# Side-chain swaps in a nanobody against a bacterial nucleotidyltransferase domain

A phenylalanine on a helix, with glutamates nearby on either side, marked the site in this study. It belonged to a bacterial polymerase beta nucleotidyltransferase domain-containing protein, and the binder was a nanobody. Nothing here was measured: every structure and every effect is a prediction.

Target sequence: MKNIEDLKRFLISTFPEEEIILFGSRARGDASQHSDIDVAIRGKEKLKRALAEARFVIEESRLPYKVDLVDLSQAPYLETVIEKEGVVWH

Starting nanobody: QVQLQESGGGLVQAGGSLRVSCAASGRPLEDFLSAWFRQAPGKEREFLAAMYVKGPTYYGDSVRGRFTISRDYAKNSVDLQLDGLRPEDTAVYYCAAVEFTEQGGRYSETRYWGQGTQVTVSS

Modelled complex:
């Protein structure tokens, strides 16, 4: 896993039933080369272990970006941010 | 606690195949993310593949299409089939079992490692 497109493919394969939404500076178009990648996962089922496992794989894959995976069900305050600036990946 | 033992390493010609196996004792591997790594002399440990009980498999870019991870619940083992082997695949192959536990509202991880099995690919 080398880049953001690889990350997107990995997340789609890992969360095939969930919505996957990019947010933050990369979604707004004001990201620098080194900006974090902020991604929200919206699903109906418990995601805590699946997110922990996904974070492990991302970390071990040596992707040269910090990735922030957020379970939207545990962060409802982000719904306004997602509606305003979110870019749907899945 | 879980204890891991790798086996199946050896010497093989380039283009050949090997199957390495990771047998677990003490706890069922279905409680863990199972992963394979390798480390060649003078290099950092490389992540190769991961498998969950109810999740997709992941393969590192260097081995995708050549290596296959699988699980045997009856033997409580996770295996890595190594096909199309090249001299640069020469390394010690390590199995890991990764446990994610929730403590005080946070997930922490604990990694359990095997001793490793040597794979040597001759040209």
């Amino acid at each position: 896993m080398k880049n953001i497109e690889d990350l997107k493919r990995f997340l789609i394969s890992t969360f095939p039933e969930e919505e996957i939404i990019l947010f933050g500076s990369r979604a707004r178009g004001d990201a620098s080369q080194h900006s974090d990648i902020d991604v929200a996962i919206r699903g109906k089922e418990k995601l805590k272990r699946a997110l922990a496992e996904a974070r492990f794989v991302i970390e071990e894959s040596r992707l040269p970006y910090k990735v922030d995976l957020v379970d939207l069900s545990q962060a409802p305050y982000l719904e306004t941010v997602i509606e305003k600036e979110g870019v749907v990946w899945h | 606690q879980v204890q891991l033992q790798e086996s199946g390493g050896g010497l093989v010609q380039a283009g050949g195949s090997l199957r390495v196996s990771c047998a677990a004792s003490g706890r069922p591997l279905e409680d863990f993310l199972s992963a394979w790594f390798r480390q060649a002399p003078g290099k950092e440990r490389e992540f190769l593949a991961a498998m969950y009980v109810k999740g997709p498999t992941y393969y590192g870019d260097s081995v995708r299409g050549r290596f296959t991870i699988s699980r045997d619940y009856a033997k409580n083992s996770v295996d890595l089939q190594l096909d199309g082997l090249r001299p640069e695949d020469t390394a010690v192959y390590y199995c890991a079992a990764v446990e994610f536990t929730e403590q005080g509202g946070r997930y922490s991880e604990t990694r359990y490692w095997g001793q490793g099995t040597q794979v040597t690919v001759s040209s």

Numbering runs straight along each chain, without an antibody scheme. That phenylalanine, target F56, lay against the nanobody's L33, V98, F100 and R111. CDR2 reached toward target F10, T14 and V57, while the framework met target E60 and R62. In each round, a script edited the best design so far, called the parent.

Round 1. Y52->H changed a CDR2 tyrosine that rested on target E53 and V57. The predicted effect on binding was an impairment, so the parent stayed. Histidine only grazed target R49 and E53, and the binder's F47 and Y58 each lost a contact. A smaller, polar ring probably covered this partly greasy patch poorly.

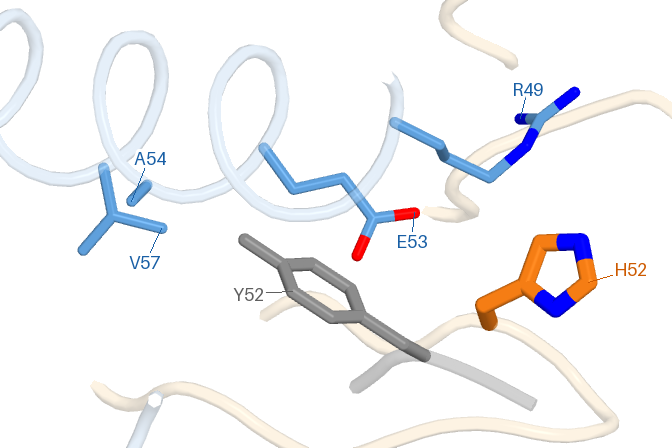
Y52->H near target R49, E53, A54 and V57, with the old side chain gray, the new one orange and the target's residues blue. Throughout, dashed lines are the polar contacts of just the one model drawn; only those that persist from model to model count as bonds in the text.

Round 2. Y52->L replaced the same tyrosine over target E53 and V57. The modelled interface became stronger, and this design became the parent. Leucine itself touched only E53, but the binder's V53, P56 and D61 gained contacts with target E53, S13 and K2, respectively. A compact nonpolar side chain may have let the loop settle closer.

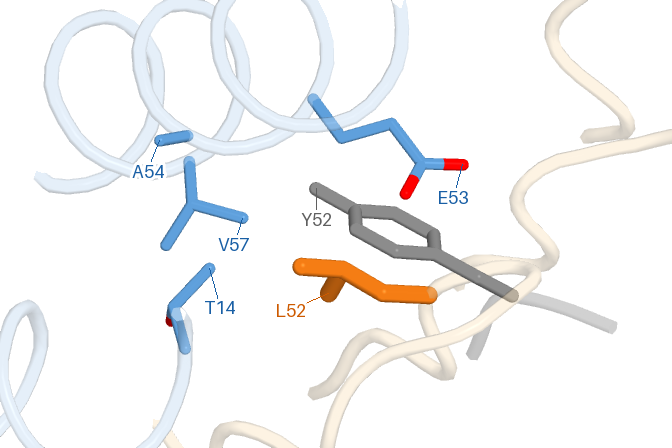
Y52->L beside target T14, E53, A54 and V57.

Round 3. L33->V shortened a CDR1 leucine lying on target E53 and F56, while L52->I reshaped the leucine on target E53. The nanobody ended up a weaker predicted binder, and both swaps were dropped. Valine kept its partners and isoleucine added target F10 and V57, but the binder's V53 lost a backbone hydrogen bond to target E53. Branching near the backbone may have fitted badly at either position.

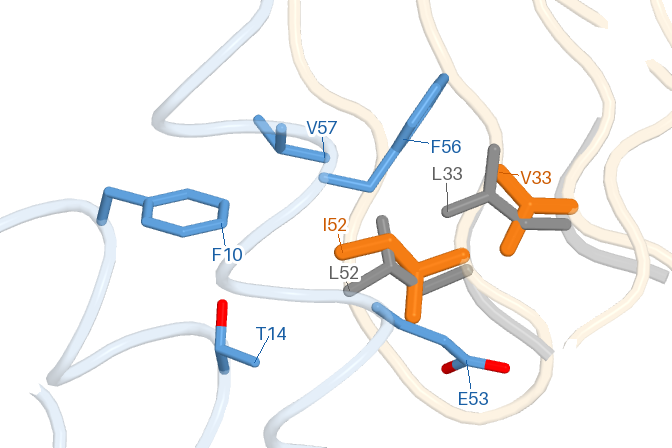
L33->V and L52->I with target F10, T14, E53, F56 and V57.

Round 4. L33->I came with F100->M in CDR3. The leucine had touched target E53 and F56, and the phenylalanine those two plus R49 and A52. The predicted call was reduced binding, and the parent stood. Isoleucine held the same contacts, while methionine gave up R49. Losing a rigid ring was a plausible cost, though neither swap was tested alone.

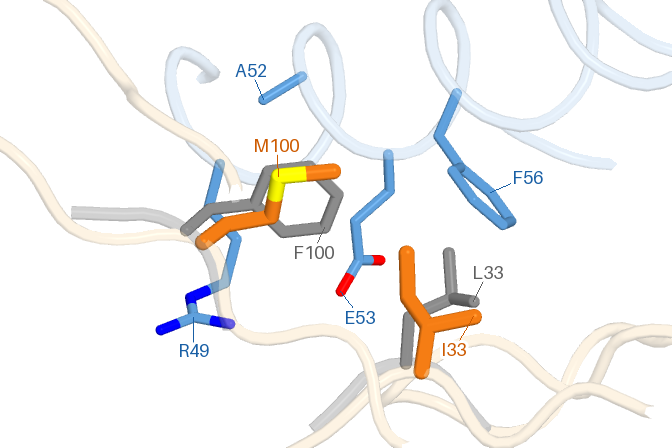
L33->I and F100->M against target R49, A52, E53 and F56.

Round 5. D31->A altered a CDR1 aspartate that only brushed target R49, and L52->T altered the leucine on target E53. Contact with the target was expected to weaken, so neither was kept. Both new residues retained their partners, but the binder's F47 left target V57 and its F100 left target R49. Threonine may have been too small and polar, although the lost negative charge near R49 could also have mattered.

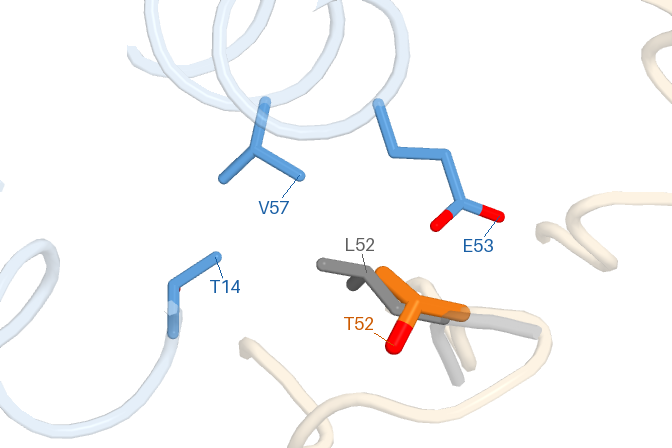
L52->T near target T14, E53 and V57.

Round 6. F100->E and Y107->R put charges in place of two CDR3 rings, the first covering target R49, A52, E53 and F56, the second target K48 and A52. The model pointed to impaired binding, and the pair was discarded. Glutamate formed a salt bridge with target R55 but kept only A52 of its old partners, and arginine brought a like charge close to R55. One ion pair apparently could not offset that repulsion and the lost packing.

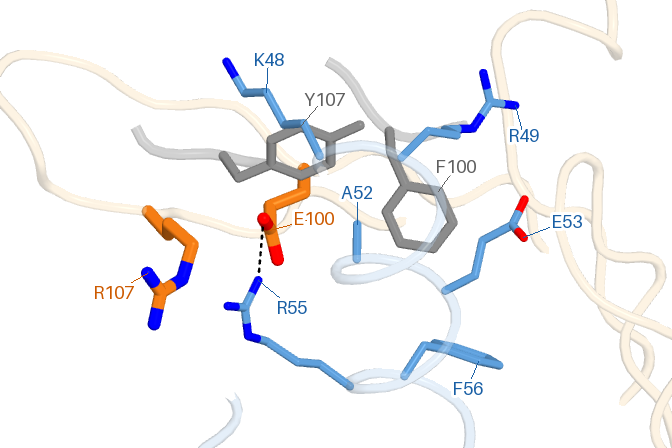
F100->E and Y107->R among target K48, R49, A52, E53, R55 and F56.

Round 7. V53->N changed a CDR2 valine that leaned on target E53 and hydrogen-bonded to it through the backbone. The computed interface came out about as strong as before, leaving the parent in place. Asparagine preserved the bond and shifted its packing to target R49, which the binder's F100 released. It looked like an even trade.

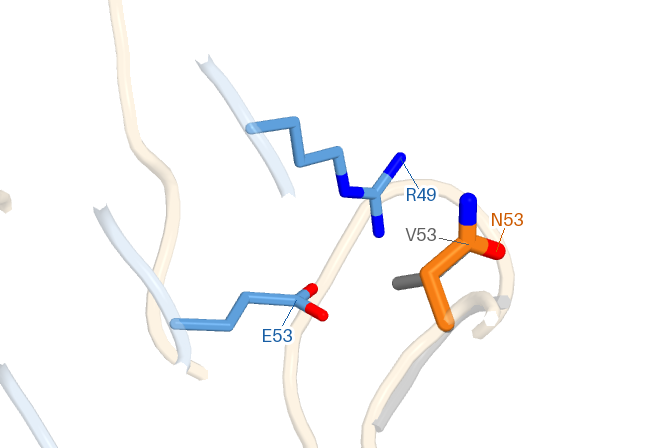
V53->N next to target R49 and E53.

Round 8. L33->G removed the side chain that sat on target E53 and F56. The result was a weaker binder by prediction, and it was set aside. Glycine made a backbone hydrogen bond to E53, but the pose shifted, costing contacts with target M1, T14 and E60 while adding a few elsewhere. This lone swap suggested that the leucine helped seat the whole nanobody.

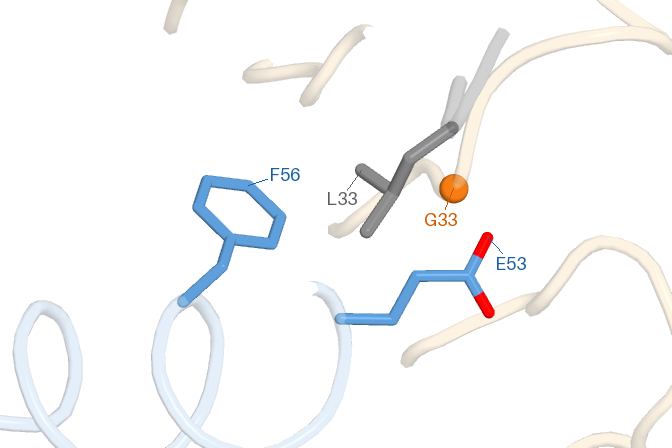
L33->G opposite target E53 and F56.

Round 9. E109->H replaced a CDR3 glutamate that hardly reached target F56. The prediction showed essentially no change in binding, so the parent remained. Histidine settled against F56, while the binder's P56 slipped off target S13. With F56 already well covered, another neighbour probably added little.

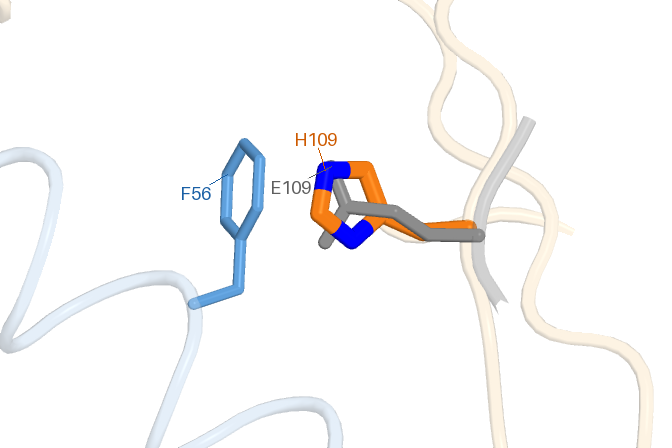
E109->H beside target F56.

Round 10. V53->T and P56->V both fell in CDR2, where the valine had held target E53 and the proline target S13 and T14. Contact with the target was predicted to strengthen, and this became the new parent. Threonine kept the backbone bond, added another hydrogen bond to E53 and touched target R49, while the new valine kept proline's partners. A hydroxyl suited to a carboxylate was an appealing explanation, but removing proline could also have relaxed the loop.

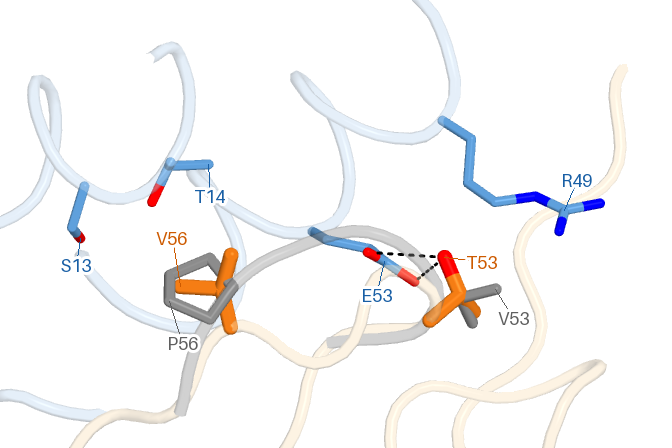
V53->T and P56->V with target S13, T14, R49 and E53.

Round 11. R111->L changed a CDR3 arginine that lay on target F56 and formed a salt bridge with target E60. For predicted binding it was a wash, and arginine stayed. Leucine still covered F56, but the bridge disappeared, as did one from the binder's R45 to E60. Those ion pairs seemed to contribute little overall.

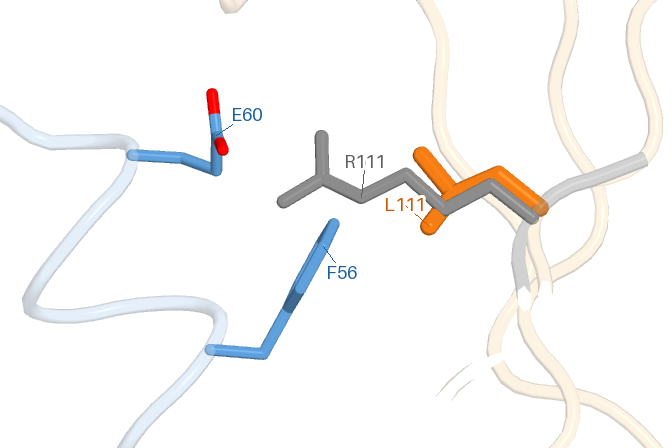
R111->L near target F56 and E60.

Round 12. Y58->W enlarged a CDR2 tyrosine that touched target M1, F10, V57 and S61 and hydrogen-bonded to the M1 backbone. Alongside it, V98->I lengthened a CDR3 valine on target F56. The modelled interface was neither stronger nor weaker, so the parent held. Tryptophan traded the bond and S61 for target D6 and R9, and isoleucine stayed on F56. Broader coverage may have balanced the missing bond.

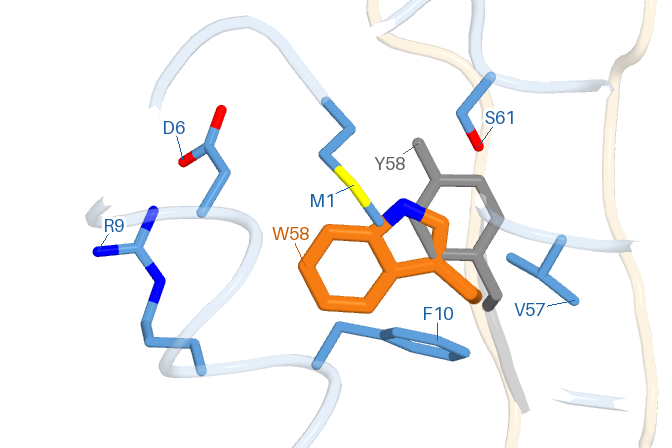
Y58->W among target M1, D6, R9, F10, V57 and S61.

Round 13. R111->K returned to the arginine on target F56 and E60. The variant was predicted to bind much like the parent and was not adopted. Lysine kept the F56 contact but made no salt bridge despite its charge, further evidence that the bridge was dispensable.

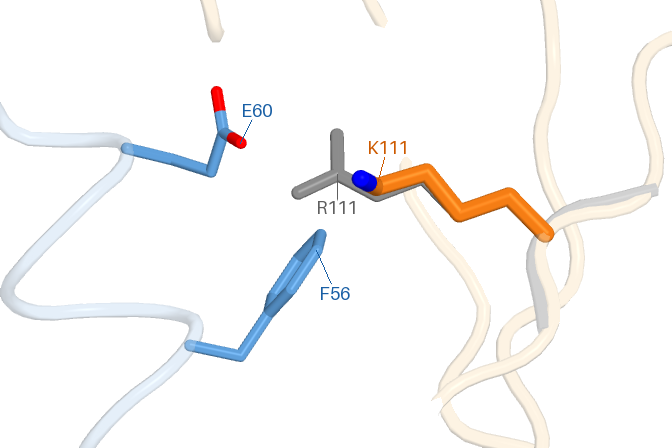
R111->K beside target F56 and E60.

Round 14. R111->W put a large ring in place of that arginine, again over target F56 and E60. The model called for reduced binding, and the swap was dropped. Tryptophan touched F56 without a salt bridge, and the framework's E44, R45 and F47 lost their links to target R62, E60 and V57, respectively. Since leucine and lysine were tolerated, bulk that disturbed the framework seemed the likelier problem.

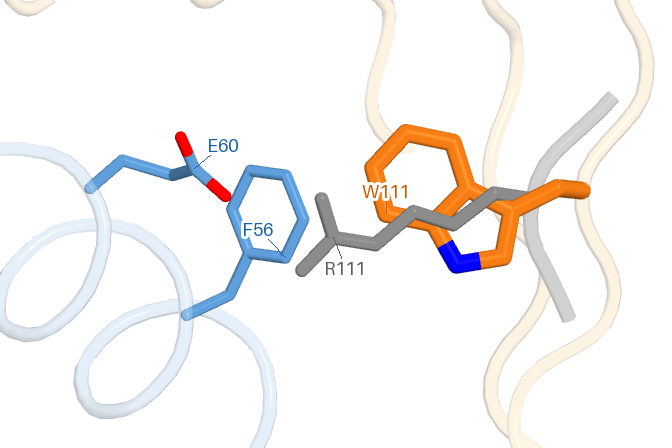
R111->W against target F56 and E60.

Round 15. Y58->N and F100->L shrank two aromatics, one spanning target M1, F10, V57 and S61, the other target A52, E53 and F56. Binding was expected to weaken, so the parent was retained. Asparagine lost S61 and M1, including the hydrogen bond, and leucine no longer reached F56. New polar links to target R49 and D6 apparently did not make up for the thinner packing, though the blame could not be divided.

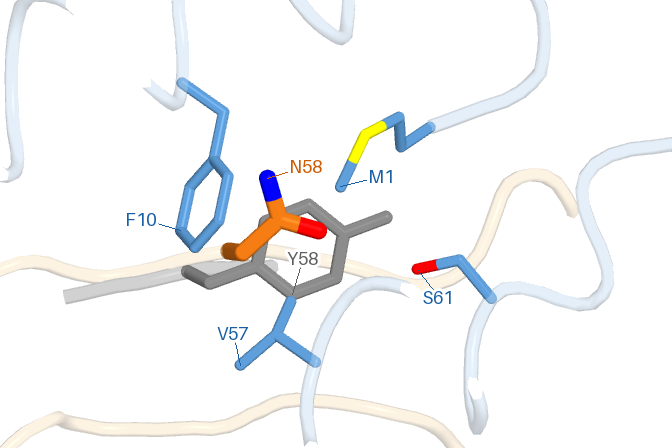
Y58->N near target M1, F10, V57 and S61.

Round 16. D31->S changed the aspartate at the fringe of target R49, and L33->W enlarged the leucine on target E53 and F56. The predicted impairment was large, and neither swap was kept. Serine gained a backbone hydrogen bond to R49 and tryptophan added target A52, but the binder's F100 lost both E53 and F56. The bulky ring probably crowded F100 out, although it was never tried alone.

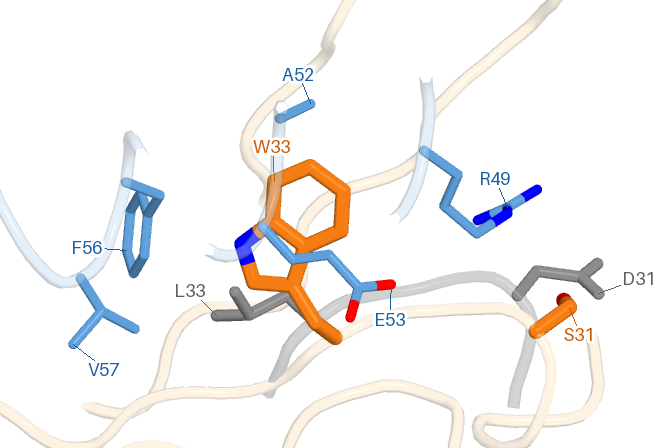
D31->S and L33->W with target R49, A52, E53, F56 and V57.

The best design overall came from round 10 and carried Y52->L, V53->T and P56->V. It was predicted to bind far better than the starting nanobody, with a confidently modelled interface.

Final nanobody: QVQLQESGGGLVQAGGSLRVSCAASGRPLEDFLSAWFRQAPGKEREFLAAMLTKGVTYYGDSVRGRFTISRDYAKNSVDLQLDGLRPEDTAVYYCAAVEFTEQGGRYSETRYWGQGTQVTVSS

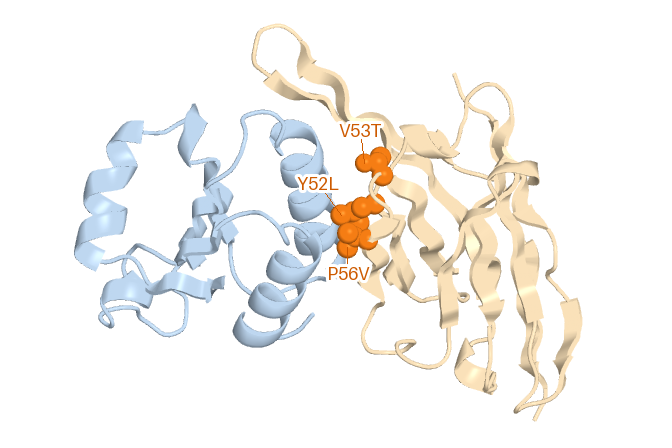
The final complex, with the target pale blue, the binder pale orange and the side chains that differ from the start as orange spheres.

For this target, the predictions favored a snug nonpolar cover over its A52, E53 and F56, supplied by leucine at binder position 33 and phenylalanine at 100. In CDR2 they favored leucine at 52, threonine at 53 bonding to target E53 together with valine at 56 on target S13 and T14, and an aromatic at 58 over target M1, F10 and V57. Binder positions 109 and 111 were more forgiving, and the salt bridge from 111 to target E60 looked optional. The changes to avoid were stripping the side chain from 33, putting histidine at 52 or tryptophan at 111, and probably also enlarging 33 or trading the CDR3 rings for charges.